Side-chain replacements in a minibinder against phosphoribosylanthranilate isomerase

The target is phosphoribosylanthranilate isomerase from Bacteroidota.

Target sequence: MLKTKIIAADLRNLTDARYFAAWLVDYMSFNLSEESANLSKIKEIMDWVEGPIFSAQYTGLEDLQSIEAQLEALSINHLILGPFANENIINSEWQVTKTILLDDDIVELASDRTYIAQSTVTFSEFSQDKLNTLKKLCNSHSIYLDCGFSSADIHSILDIGITGLVLRGSEEEKVGVKSYEDLDEILEALED

Starting binder, the first reference: SIEELLRHAPMVILEVEGAEPAERTIADLRRKGYRVKPAIKRFVEDGEPRAVYTLFVRLPRGAR

All structures and changes in binding described here are computational predictions, not measurements.

The first variant changes binder isoleucine 40 to methionine and arginine 42 to proline, both in the second strand. The predicted verdict is a large loss. In the reference, Ile40 only grazes target Glu50, while Arg42 holds it with a salt bridge and a backbone hydrogen bond. The variant yields no reliable bound structure. Proline lacks both a charge and a backbone amide hydrogen, which may matter here, but the two replacements cannot be judged separately.

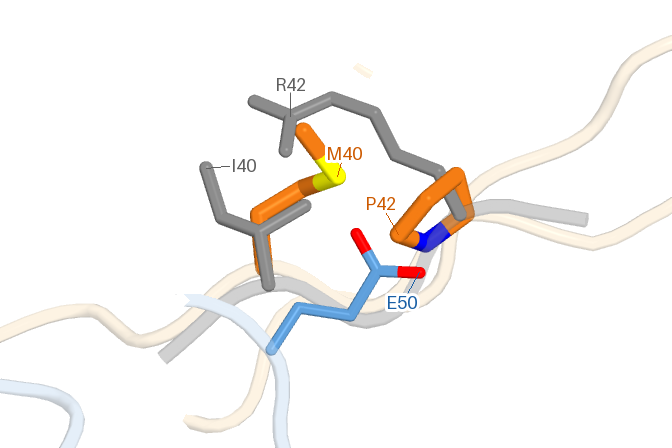
Arginine 42 to proline and isoleucine 40 to methionine near target Glu50, with old side chains gray, new ones orange and target residues blue. Only one of the repeated predictions is pictured each time, with dashes for its possible hydrogen bonds; the text counts only contacts that most of the models share.

With isoleucine 13 to valine and arginine 42 to tyrosine, the binder is expected to hold the target far less tightly. Binder Ile13, in the first strand, lightly touches target Thr15 in the reference, and the variant cannot be placed with confidence. Tyrosine cannot form a salt bridge to target Glu50, although either replacement could be responsible.

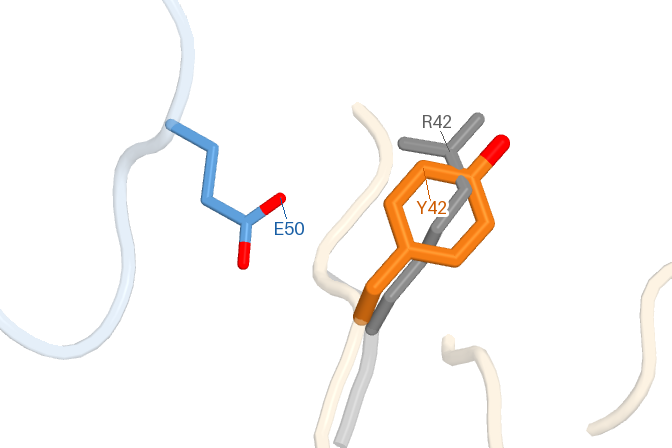
Arginine 42 to tyrosine, beside target Glu50.

Checked computationally, lysine 37 to arginine looks like a downgrade. From the binder's second strand, Lys37 lies against target Trp23 and pairs with target Glu191. Arginine preserves the charge, yet no dependable complex emerges. Its broad, flat end may fit this site less well than lysine's compact amino group.

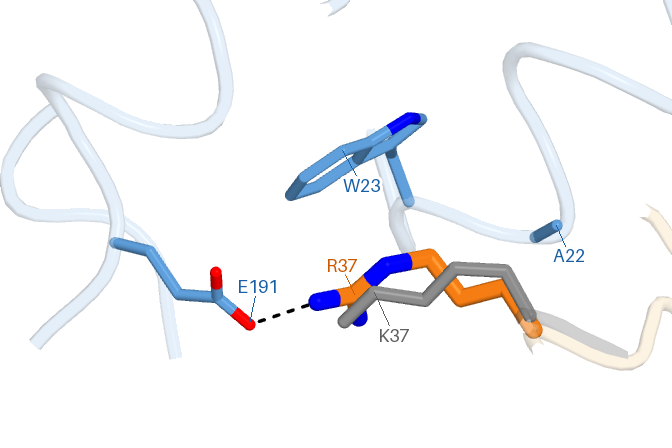
Lysine 37 to arginine, with target Ala22, Trp23 and Glu191.

Incorporating isoleucine 2 to valine and valine 52 to alanine is predicted to raise affinity greatly. Binder position 2, in the first helix, has no lasting target contact before or after. In the third strand, Val52 rests against target Trp48, whereas Ala52 hardly reaches it and binder Ala39 now meets the ring. The smaller side chain may let Trp48 settle closer to the sheet, though neither replacement is tested alone. The gain comes despite losing a hydrogen bond from binder Thr54 to target Arg18 and a salt bridge from binder Arg64 to target Glu181. This variant becomes the reference.

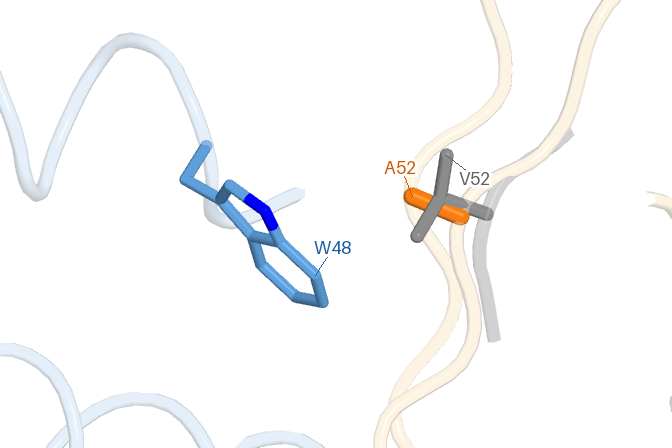
Valine 52 to alanine, beside target Trp48.

For arginine 35 to tyrosine, the computed verdict is a loss. Binder Arg35, in the second strand, forms a salt bridge with target Glu188, while tyrosine only brushes target Trp23, Glu188 and Glu191. Elsewhere, binder Pro10 gains contact with target Ser179, and binder Phe56 loses contact with target Ala22. The ring may add bulk without finding a useful surface to cover.

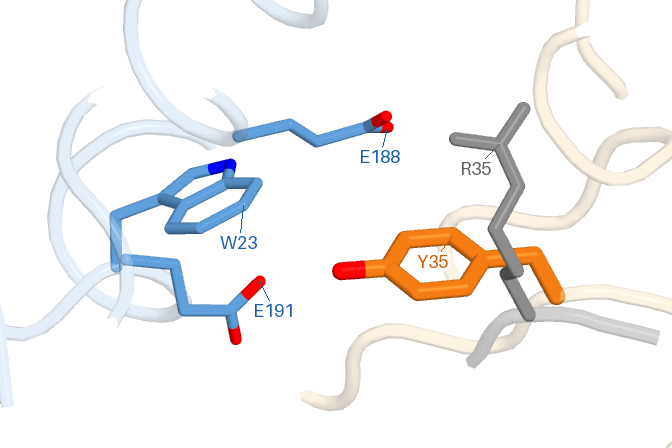
Arginine 35 to tyrosine, with target Trp23, Glu188 and Glu191.

With arginine 35 to lysine, the prediction is that the binder may well hold the target more tightly. Lys35 also gives up the bridge to target Glu188 and has no persistent contact of its own, so losing that bridge cannot alone explain the tyrosine result. Binder Arg61, in a loop, now lies against target Asp184 and Glu185, which suggests an indirect benefit. Lys35 is carried into the reference.

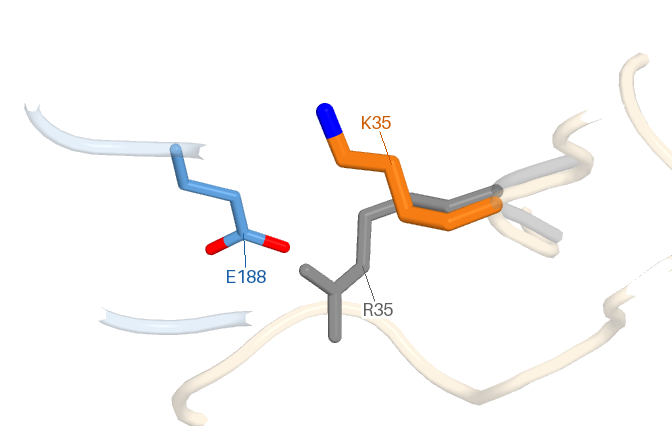
Arginine 35 to lysine, near target Glu188.

In the modelled comparison, isoleucine 13 to tryptophan looks like a severe downgrade. Binder Ile13 makes only glancing contact with target Thr15, and the variant has no trustworthy bound arrangement. A light contact need not mean spare room, and the indole ring may simply be too large.

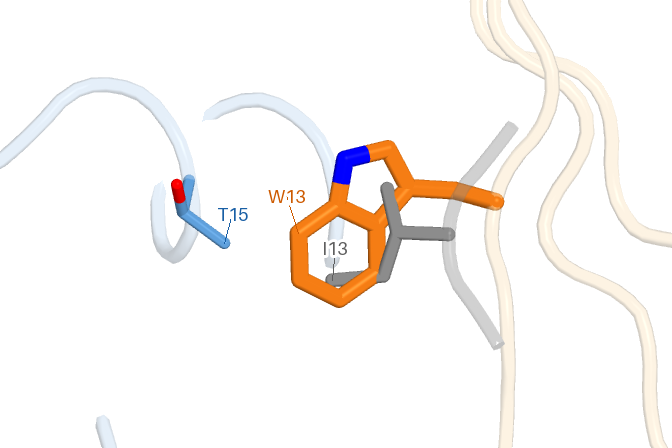
Isoleucine 13 to tryptophan, near target Thr15.

Changing phenylalanine 56 to methionine is expected to reduce affinity sharply. Binder Phe56, in the third strand, sits against target Arg18 and Tyr19, both in a helix. With methionine, the binding position becomes uncertain. A flexible chain, although hydrophobic, probably cannot reproduce the flat surface that the ring offers these residues.

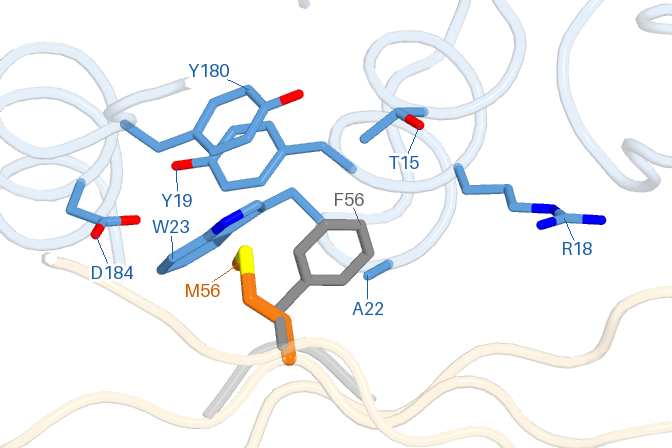
Phenylalanine 56 to methionine, laid onto the earlier design's pose, with target residues including Arg18, Tyr19 and Ala22.

The next variant changes arginine 42 to histidine, and the predicted verdict is a gain. In the current reference, binder Arg42 scarcely reaches target Glu50. His42 rests against that glutamate and hydrogen bonds to it through both backbone and side chain. Its compact polar ring appears to offer a donor at a suitable distance, which proline cannot do and the longer tyrosine may not. His42 joins the reference.

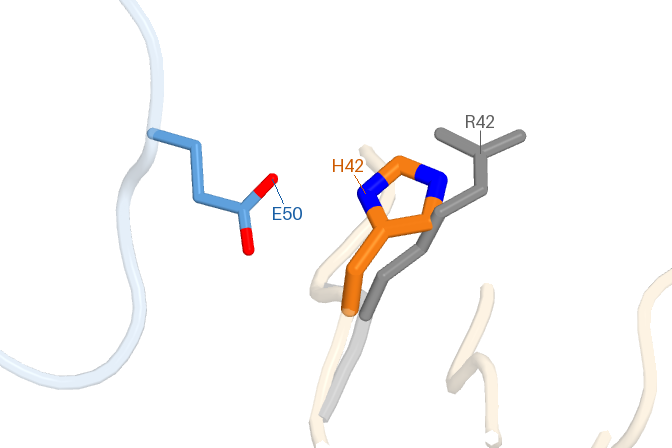
Arginine 42 to histidine, beside target Glu50.

With lysine 41 to tyrosine, the binder is predicted to grip the target far more weakly. Binder Lys41, in the second strand, forms a salt bridge with target Asp47 and lies against target Trp48. Tyrosine contacts both, along with target Glu50, but trades the bridge for a hydrogen bond to the Asp47 backbone. Binder Thr54 regains its hydrogen bond to target Arg18, while binder Ala39 loses Trp48. The added contacts apparently do not repay the lost charge pair and disturbed packing.

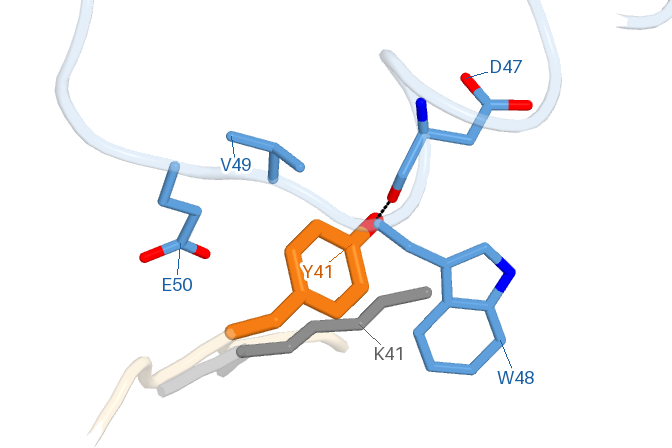
Lysine 41 to tyrosine, with target Asp47, Trp48, Val49 and Glu50.

Evaluated computationally, lysine 32 to arginine looks about neutral. Neither side chain makes lasting contact with the target from this position in the binder's second helix, and the charge is unchanged. The reference keeps Lys32.

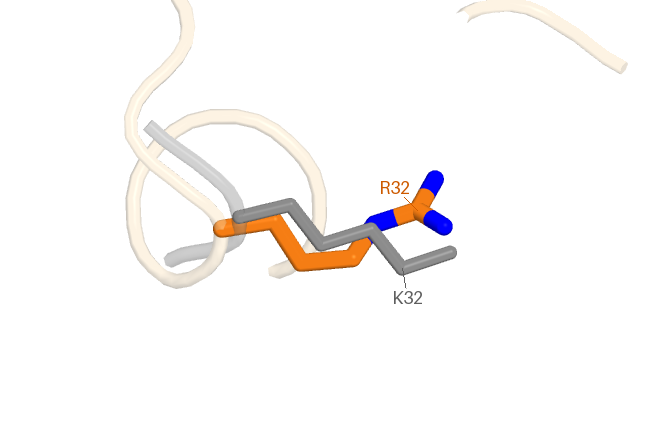
Lysine 32 to arginine, with no target residue close enough to draw.

Incorporating glutamate 48 to arginine is predicted to leave affinity much as it is. Binder position 48, in the third strand, engages the target with neither residue, which probably explains why even a charge reversal is tolerated. The reference keeps Glu48.

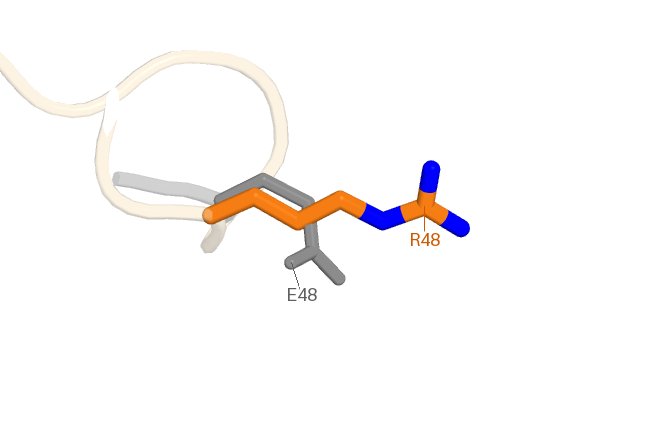
Glutamate 48 to arginine, with no target residue near enough to show.

For lysine 41 to tryptophan, the computed verdict is a large loss, and no convincing complex is found. Like tyrosine, tryptophan removes the charge that pairs with target Asp47 and adds bulk beside target Trp48. The two results suggest that this site prefers a slender, positive side chain.

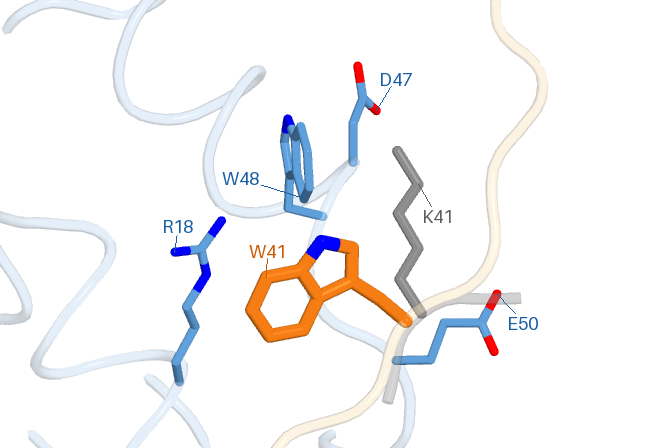
Lysine 41 to tryptophan, with target Arg18, Asp47, Trp48 and Glu50.

With lysine 41 to valine and arginine 61 to glutamate, binding is expected to be much weaker. The variant's position on the target is unresolved. Valine cannot maintain the bridge to target Asp47. Binder Arg61 touches target Glu185 and pairs with target Glu188, so a glutamate there would face like charges. Either effect, or both, could account for the loss.

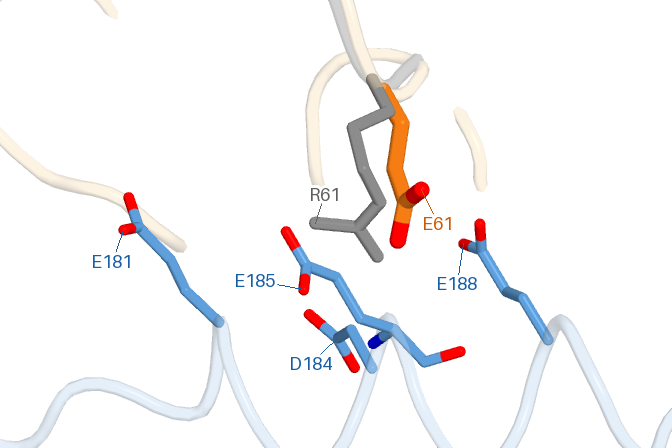
Arginine 61 to glutamate, laid onto the earlier design's pose, with target Glu181, Asp184, Glu185 and Glu188.

When modelled, phenylalanine 56 to leucine looks like a major downgrade. Binder Phe56 now covers target Arg18, Tyr19 and Ala22, and the leucine variant cannot be reliably placed. As with methionine, hydrophobicity alone seems insufficient without the size and shape of the ring.

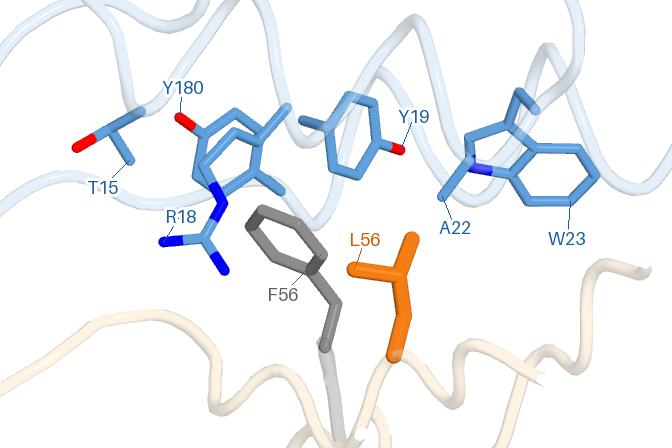
Phenylalanine 56 to leucine, with target residues including Arg18, Tyr19 and Ala22.

Changing arginine 58 to aspartate is predicted to lower affinity steeply. From the binder's third strand, Arg58 forms salt bridges with target Asp184 and Glu188. The variant gives no credible bound structure, plausibly because a short acidic side chain turns attraction into repulsion.

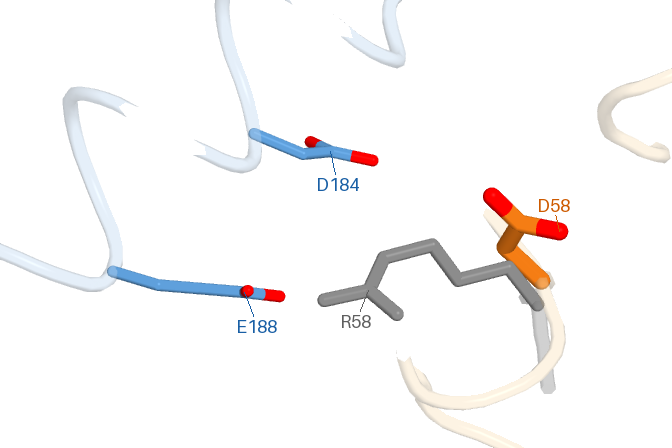
Arginine 58 to aspartate, with target Asp184 and Glu188.

The best design carries isoleucine 2 to valine, arginine 35 to lysine, arginine 42 to histidine and valine 52 to alanine. Its interface is modelled with confidence, and its predicted binding is far better than that of the starting binder.

Final sequence: SVEELLRHAPMVILEVEGAEPAERTIADLRRKGYKVKPAIKHFVEDGEPRAAYTLFVRLPRGAR

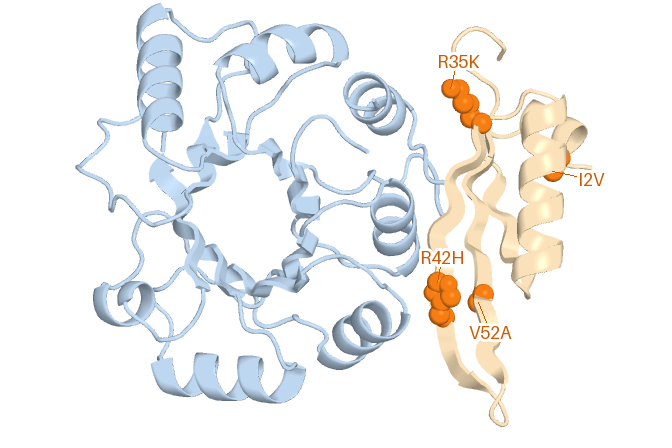
The final complex, with the target pale blue, the binder pale orange and side chains that differ from the start as orange spheres.

The predictions favor a binder that meets this target mainly through its second and third strands. They favor an aromatic ring at binder position 56 against target Arg18, Tyr19 and Ala22, with binder Glu15, Ala39 and Thr54 also engaging Arg18. Near target Asp47, Trp48 and Glu50, the preferred binder residues are lysine at 41, histidine at 42 and probably a small side chain at 52. Lysine is also preferred to arginine at binder position 37, beside target Trp23 and Glu191, and at 35. The target's acidic helix, from Glu181 to Glu188, calls for positive partners, supplied by binder Arg58, Arg61 and Arg64.

The predictions argue against large rings at binder positions 13, 35 and 41, methionine or leucine at 56, and negative charge at 58. Glutamate at 61 and proline or tyrosine at 42 are also suspect, though each appears only alongside another replacement.